This site posed a mixed chemical problem. Greasy side chains and exposed backbone near the target's N-terminus lay among both acidic and basic residues, so a binder had to cover nonpolar surface while accommodating polar groups and charges of either sign.

The target was an AbrB/MazE/SpoVT family DNA-binding domain-containing protein from Metabacillus idriensis: MLRFIKEVKLRKNGQILIPSEVRNEFNLKIGNIVKILSEDNSIILTKDKDLKLENESVISQRGSVSIPIEIRKIKKLSENMIFQMGVDKDRKRIYLVPKL

The starting binder was an antibody Fv: VH: QVQLQQPGADLVRPGVSVKLSCKASGYTFTSYYMNWVKQRPGQGLEWIGMIDPYSGKTRLSQKFKDKATLTVDKSSSTAYMQLSSPTSEDSAVYYCAREDSKIGGMDYWGQGTLVTVSA VL: DIVLTQSPASLTVSLGQRATISCRASKSVYLLFDDFFEWYQQKPGQPPKLLIYRASKLASGIPARFSGSGSRTDFTLTINPVEADDVATYYCQQDKDFIATFGGGTKLEIK

In silico complex, binder last:
Amino acid sequence: MLRFIKEVKLRKNGQILIPSEVRNEFNLKIGNIVKILSEDNSIILTKDKDLKLENESVISQRGSVSIPIEIRKIKKLSENMIFQMGVDKDRKRIYLVPKL
Amino acid sequence: QVQLQQPGADLVRPGVSVKLSCKASGYTFTSYYMNWVKQRPGQGLEWIGMIDPYSGKTRLSQKFKDKATLTVDKSSSTAYMQLSSPTSEDSAVYYCAREDSKIGGMDYWGQGTLVTVSA
Amino acid sequence: DIVLTQSPASLTVSLGQRATISCRASKSVYLLFDDFFEWYQQKPGQPPKLLIYRASKLASGIPARFSGSGSRTDFTLTINPVEADDVATYYCQQDKDFIATFGGGTKLEIK
């Protein structure tokens, strides 16, 4: 089940910080690879290995992931855009929904 | 304009399963969780369970896992709770209540259905 | 299941005074960034009405004389000043891990 928990900001270098509380809950470590999906009006972060041909990002030393430029162009994402971050622990997915 | 419409009363014979309805209007039915809450006369609130109308996935209180079954009909924006094998202990008001995942609380409630299980 | 213990079971206050209702959880309801904890008001013959969500946030349309405080296991609903319209039963609730429980309720009466 999905639960929205925090607002996060798109940084100018196309990165989103995954807060340490969320990383710990999802067992996401520095250097891990996450898949980046685009569904409806959401961006999804997941470690699901069954997803082929999806964009990937490495969790940086600061706990950030890069949103692929192609997704940023398609979703018309800009610097300082605010997302509502949601979590679905059963599906092991993190959701980013643009805040109006 | 959010509304959760429930029948006011239902008279039930012991042992005969009953299916309570909750018709939602004024919002996107599949975007909010639906909760069910029991209240016996003069008593407190008991949470029965919840359903995600989008996926049909449920969570049930341990007390009610063998008593209640939660379902939805997306096409009619209606949530259902079936009580199996009713006894006098099941005589109560049953509320449906909408939950917003951003809030985490039940922000809109039906008026409740009074279920009376007669001897 | 997380047990919620409300106190007092009932209280009587004068108009214009402060009412304070406590709720204690058997286990922390804090997860990630918030306490998943709510307060409800119920008047006779009516469904419950959401007052406070995430322990301290005021629900839409609720007057600012209602406030919530506390964290983890110890929570307080404060009504200040109490008005005649506040005669009701108040319930706390937690829904951490999507398994909800309610407190036993607190009846508020006006003297």
């Amino acid at each position: 089940m999905l639960r929205f928990i925090k607002e996060v900001k798109l940084r100018k270098n196309g990165q989103i910080l995954i807060p340490s509380e969320v990383r710990n809950e999802f067992n996401l470590k520095i250097g891990n690879i996450v898949k980046i999906l685009s569904e409806d009006n959401s961006i999804i972060l997941t470690k699901d290995k069954d997803l082929k041909l999806e964009n990937e990002s490495v969790i940086s030393q600061r706990g950030s992931v890069s949103i692929p430029i192609e997704i940023r162009k398609i979703k018309k994402l800009s610097e300082n855009m605010i997302f509502q971050m949601g979590v679905d622990k059963d599906r092991k997915r993190i959701y980013l929904v643009p805040k109006l | 304009q959010v509304q959760l419409q429930q029948p006011g009363a239902d008279l039930v014979r012991p042992g005969v399963s009953v299916k309570l309805s909750c018709k939602a209007s004024g919002y996107t039915f599949t975007s909010y969780y639906m909760n069910w809450v029991k209240q016996r006369p003069g008593q407190g609130l008991e949470w029965i369970g919840m359903i995600d109308p989008y996926s049909g996935k449920t969570r049930l209180s341990q007390k009610f896992k063998d008593k209640a079954t939660l379902t939805v009909d997306k096409s009619s924006s209606t949530a259902y709770m079936q009580l199996s094998s009713p006894t006098s202990e099941d005589s109560a008001v049953y509320y449906c209540a909408r939950e917003d995942s951003k809030i985490g609380g039940m922000d809109y409630w039906g008026q409740g259905t009074l279920v009376t299980v007669s001897a | 299941d997380i047990v919620l213990t409300q106190s007092p079971a009932s209280l009587t206050v004068s108009l214009g005074q402060r009412a304070t209702i406590s709720c204690r959880a058997s286990k922390s309801v804090y997860l990630l960034f918030d306490d998943f904890f709510e307060w409800y008001q119920q008047k006779p013959g009516q469904p419950p009405k959401l007052l406070i969500y995430r322990a301290s946030k005021l629900a839409s349309g609720i007057p600012a004389r209602f406030s919530g405080s506390g964290s983890r296991t110890d929570f307080t609903l404060t009504i200040n000043p109490v008005e005649a319209d506040d005669v009701a039963t108040y319930y706390c609730q937690q829904d951490k891990d999507f398994i909800a429980t309610f407190g036993g309720g607190t009846k508020l009466e006006i003297k």

Numbering runs sequentially along each chain, without an antibody numbering scheme. All structures and binding outcomes here were computed, and none was measured.

## Heavy-chain K102Y + light-chain F33L

This mutant's predicted interaction was far weaker than the starting design's. Heavy-chain K102 in CDR-H3 had rested against target F4 and Q84, while light-chain F33 in CDR-L1 had covered target I5, K6, P19, E21 and V22. The mutant could not be placed reliably on the target, and this result alone could not say which mutation was responsible.

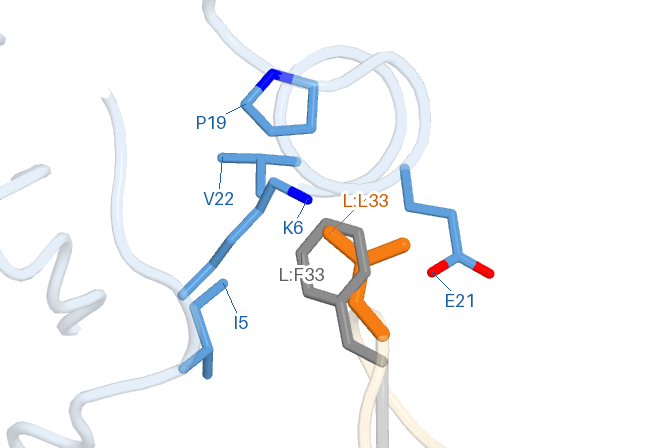
Light-chain F33L is shown near target I5, K6, P19, E21 and V22, with the old side chain gray, the new one orange and target residues blue. These views use one predicted model apiece and draw its polar contacts as dashes; the discussion ignores those that don't recur across predictions.

## Light-chain F98H

F98H seemed to hurt predicted binding badly. The phenylalanine in CDR-L3 had lain against target M1 and R3, and with histidine no dependable pose emerged. A smaller, more polar ring was presumably a poor partner for methionine and the hydrocarbon stretch of arginine.

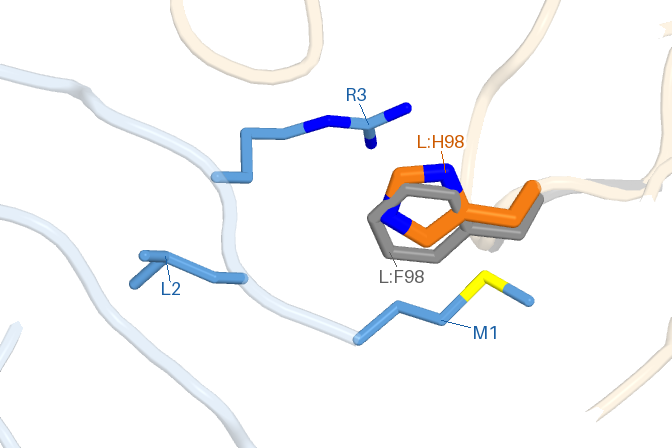
Light-chain F98H is overlaid on the earlier design's pose beside target M1, L2 and R3.

## Heavy-chain K102D + light-chain S56I

With this pair, modelled association was strongly disfavored relative to the start, and the binding geometry was uncertain. Light-chain S56 in CDR-L2 had made no consistent contact. Replacing heavy-chain K102 with a short carboxylate beside target F4 was the more obvious suspect, but neither mutation was tested alone.

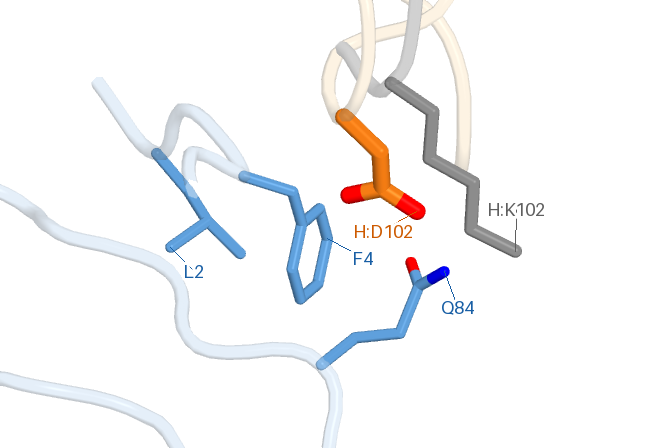
Heavy-chain K102D is overlaid on the earlier design's pose beside target L2, F4 and Q84.

## Heavy-chain K102Y

The K102Y mutant probably bound better, according to the prediction, and became the best design so far. Tyrosine touched the same target residues as lysine, F4 and Q84, but its ring plausibly offered a broader surface without burying a charge. This also pointed to light-chain F33L as the damaging half of the first mutant.

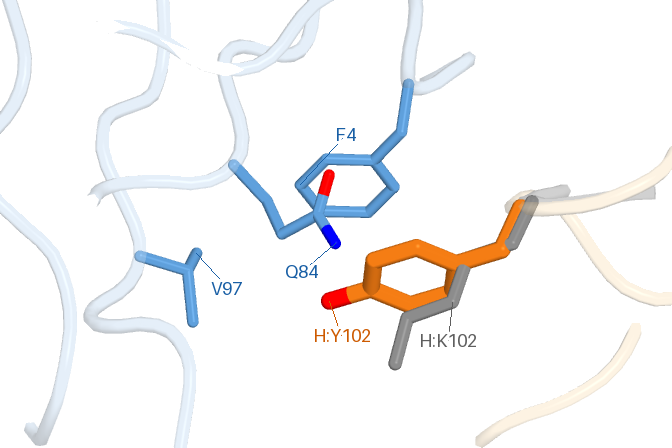
Heavy-chain K102Y is shown with target F4, Q84 and V97.

## Heavy-chain Y102N + light-chain D34I

The computed verdict on this pair was strongly destabilizing for binding. It removed the heavy-chain ring from target F4 and Q84 and put a branched hydrocarbon in CDR-L1, where light-chain D34 had grazed target I5. No trustworthy pose remained, and either change could have caused the loss.

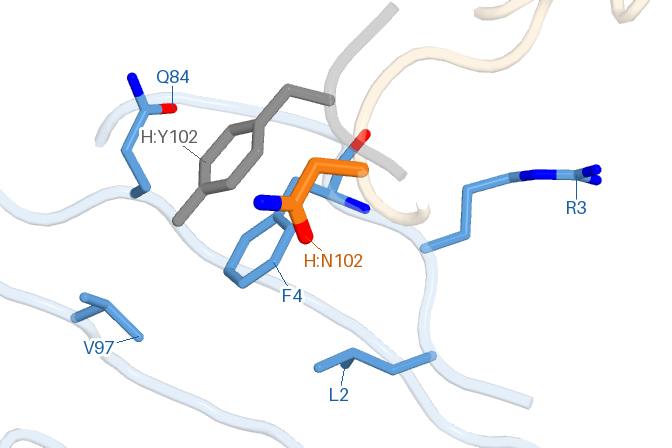
Heavy-chain Y102N is overlaid on the earlier design's pose near target F4, Q84 and V97.

## Light-chain F98G

As a variant of the best design so far, F98G was predicted to be a much weaker binder. Glycine removed the side chain that had met target M1 and R3, and the complex had no convincing arrangement. Lost packing was again the likely cause.

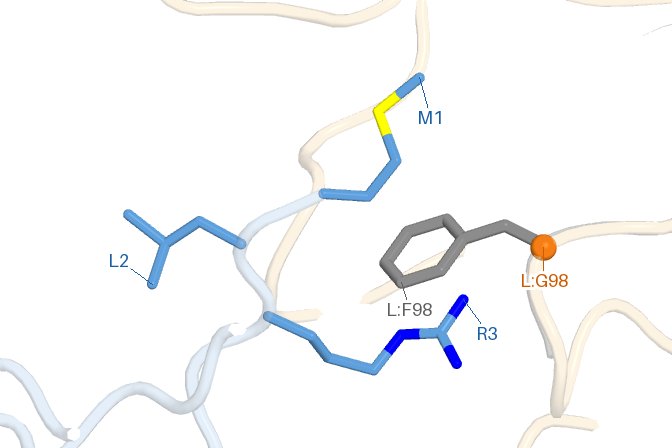
Light-chain F98G is overlaid on the earlier design's pose beside target M1, L2 and R3.

## Light-chain L31D

The modelled interaction gained strength with L31D, which was carried forward alongside heavy-chain K102Y. Leucine in CDR-L1 had only brushed target E25, whereas aspartate formed a salt bridge with target K89. That pairing apparently outweighed two costs: the new negative charge sat near target E25, and light-chain L32 lost contact with target V22.

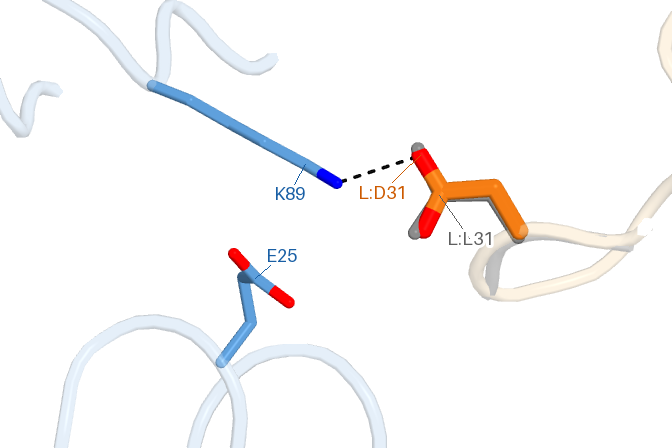
Light-chain L31D is shown with target E25 and K89.

## Light-chain F98D

F98D appeared to damage computed binding severely. The contacts with target M1 and R3 gave way to an unresolved pose. Aspartate might have looked like a natural partner for arginine, but a possible charge pair evidently could not replace the phenyl ring's packing.

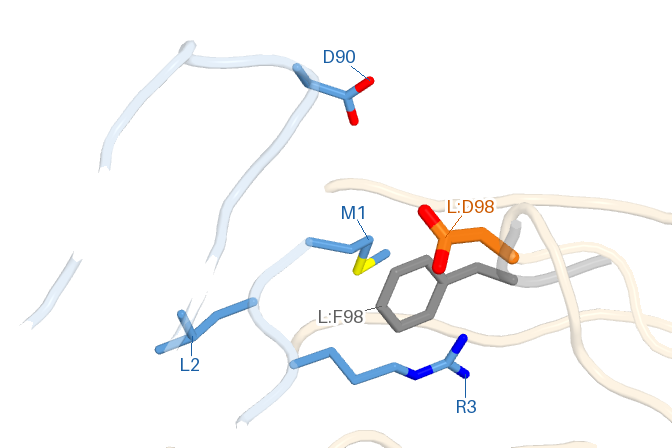
Light-chain F98D is overlaid on the earlier design's pose near target M1, L2, R3 and D90.

## Heavy-chain S101R

For the binder carrying S101R, predicted association was on par with the best design so far, and serine stayed. Both residues at this CDR-H3 position touched target F4 and made a backbone-to-backbone hydrogen bond with it. That bond needed no side-chain atoms, which may explain why arginine was tolerated.

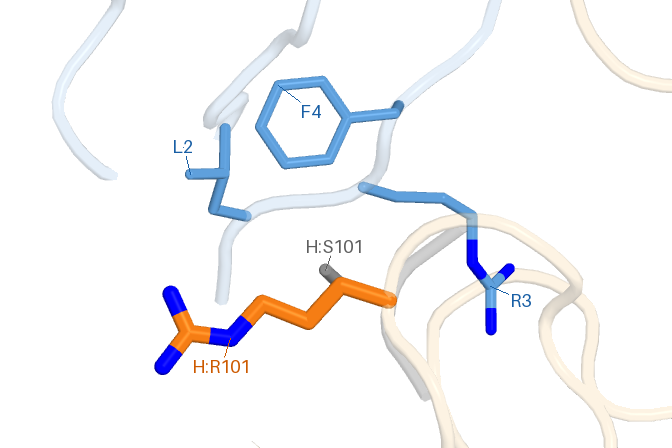
Heavy-chain S101R is shown with target L2, R3 and F4.

## Heavy-chain G104S + light-chain D34N

This mutant was expected to bind better, and both mutations joined the best design so far. Heavy-chain G104 in CDR-H3 had lacked a lasting contact, while serine hydrogen-bonded to target R3. Light-chain position 34 went from skimming target I5 to hydrogen-bonding with its backbone, perhaps because an amide can donate a hydrogen bond where a carboxylate cannot.

Elsewhere, light-chain L32 regained target V22, light-chain F33 lost it, and heavy-chain D52 lost contact with target M1. Credit could not be divided between the mutations.

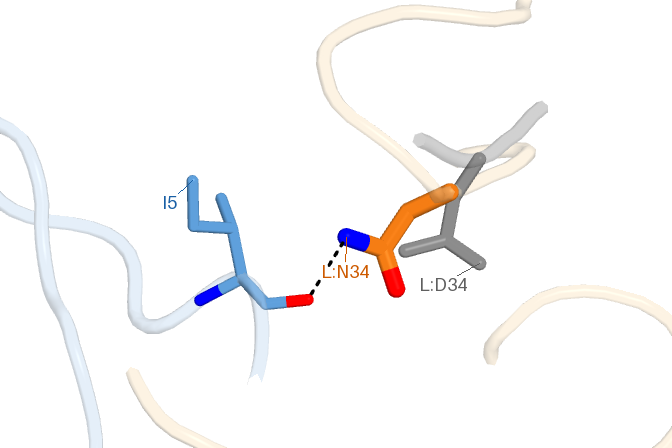
Light-chain D34N is shown with target I5.

## Light-chain L32H

L32H was computed to destabilize binding greatly. This CDR-L1 leucine had nestled among target I5, E21, V22, E25 and V87. Histidine still touched I5 and hydrogen-bonded to E25 and, through backbone, to E21, but it left both valines. The salt bridge from light-chain D31 to target K89 also disappeared. The new polar contacts apparently could not repay those losses.

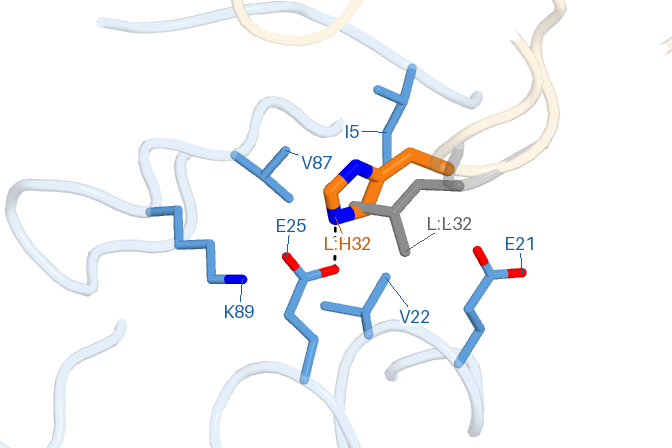
Light-chain L32H is shown with target I5, E21, V22, E25, V87 and K89.

## Light-chain D31V

D31V made a weaker predicted binder than the best design so far. Valine held no stable target contact, so the salt bridge to target K89 was gone, and light-chain L32 also lost target V87. With aspartate outperforming both leucine and valine, this position seemed better used for charge pairing than for hydrophobic bulk.

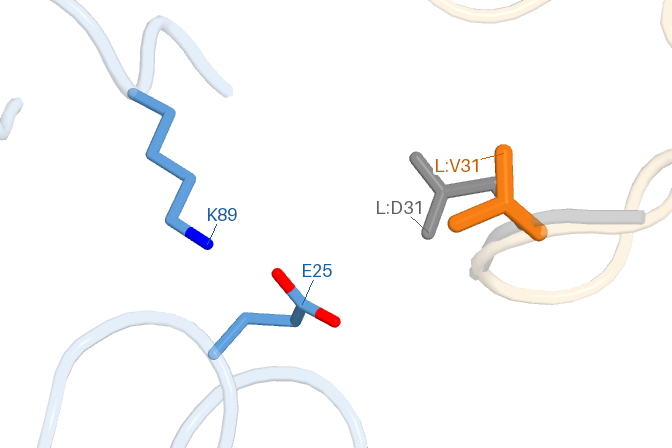
Light-chain D31V is shown with target E25 and K89.

## Light-chain R54Y

The predicted interaction lost a great deal of strength with R54Y. Like arginine, tyrosine at this CDR-L2 position hydrogen-bonded to the backbone of target F4. However, heavy-chain S104 lost its bond to target R3, while heavy-chain K57 picked up contact with target M1. The ring may have shifted the interface, though the contacts did not clearly explain so large a drop.

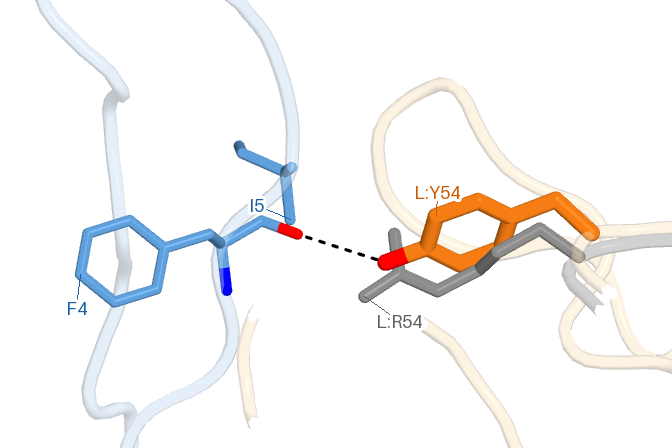
Light-chain R54Y is shown with target F4 and I5.

## Heavy-chain S101D

S101D seemed to hurt modelled binding. The backbone hydrogen bond and packing with target F4 both survived, so the contacts gave no explanation. Since arginine had been tolerated, the cost of desolvating a short carboxylate was a likelier cause than size.

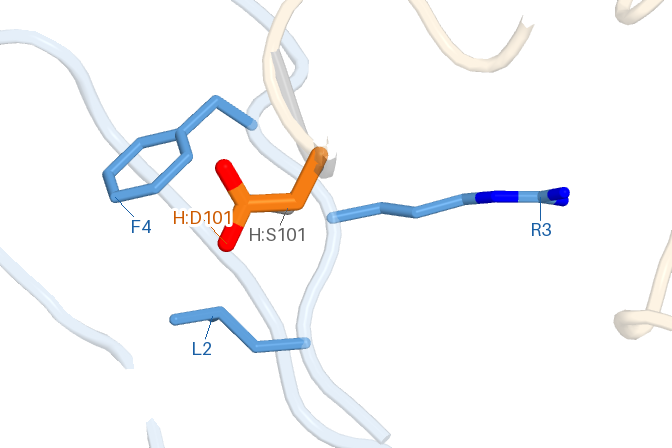
Heavy-chain S101D is shown with target L2, R3 and F4.

## Light-chain R54P

By prediction, the R54P mutant probably bound far worse. Proline lost the hydrogen bond to the backbone of target F4 and made no regular contact in its place. It has no hydrogen-bond donor and may also have constrained the loop, although the tyrosine mutant had shown that keeping this bond was not enough.

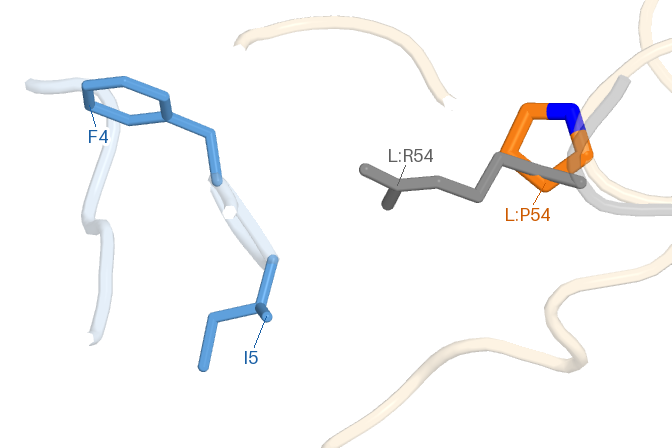
Light-chain R54P is shown with target F4 and I5.

## Heavy-chain Y33N

The calculation rated Y33N as highly destabilizing for binding. The CDR-H1 tyrosine had pressed against target M1 and hydrogen-bonded to the backbone of target L2, whereas the mutant yielded no reliable pose. Asparagine was probably too short and polar to do both jobs.

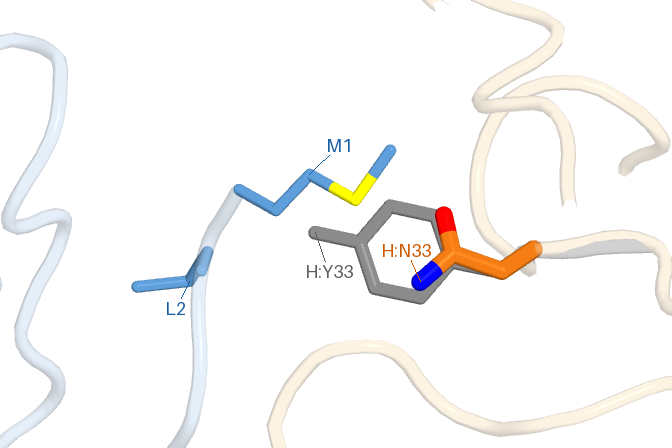
Heavy-chain Y33N is overlaid on the earlier design's pose beside target M1 and L2.

## The final design

The best design overall carried heavy-chain K102Y + G104S and light-chain L31D + D34N. It was predicted to bind far better than the start, with a confidently modelled interface.

Its sequence was: VH: QVQLQQPGADLVRPGVSVKLSCKASGYTFTSYYMNWVKQRPGQGLEWIGMIDPYSGKTRLSQKFKDKATLTVDKSSSTAYMQLSSPTSEDSAVYYCAREDSYISGMDYWGQGTLVTVSA VL: DIVLTQSPASLTVSLGQRATISCRASKSVYDLFNDFFEWYQQKPGQPPKLLIYRASKLASGIPARFSGSGSRTDFTLTINPVEADDVATYYCQQDKDFIATFGGGTKLEIK

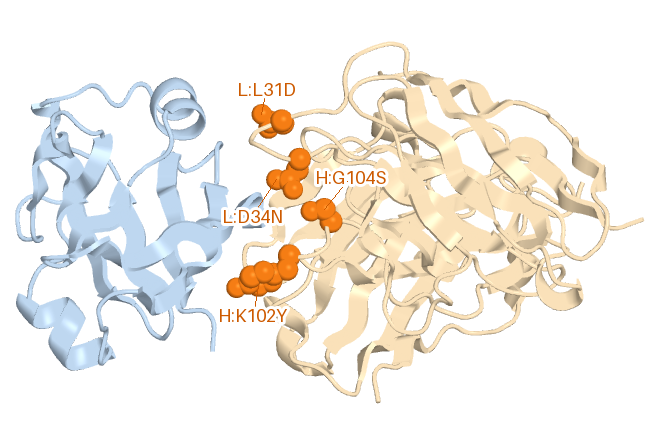
The whole final complex is shown with the target pale blue, the binder pale orange and side chains that differ from the start as orange spheres.

## What the predictions favored

The predictions favored aromatic side chains along the target's N-terminal stretch: heavy-chain Y33 on target M1, light-chain F98 on target M1 and R3, and heavy-chain Y102 on target F4 and Q84. Around target I5 and the neighboring helix, they favored nonpolar packing from light-chain L32 and, by inference, light-chain F33.

Polar groups were favored where they had specific partners. Light-chain R54 and the backbone of heavy-chain S101 bonded to the backbone of target F4, and light-chain N34 to that of target I5. Target R3 was held by salt bridges from heavy-chain E99 and light-chain D95, a hydrogen bond from heavy-chain S104, and packing from light-chain F36. Light-chain D31 paired with target K89, and heavy-chain R59 with target D90. Several of these binder residues were never mutated, so their importance rested on the modelled structure alone.

The predictions argued against smaller or more polar replacements for heavy-chain Y33, light-chain L32 and light-chain F98, even when a new hydrogen bond or charge pair looked available. They also disfavored aspartate at heavy-chain 101, aliphatic residues at light-chain 31, and tyrosine or proline in place of light-chain R54.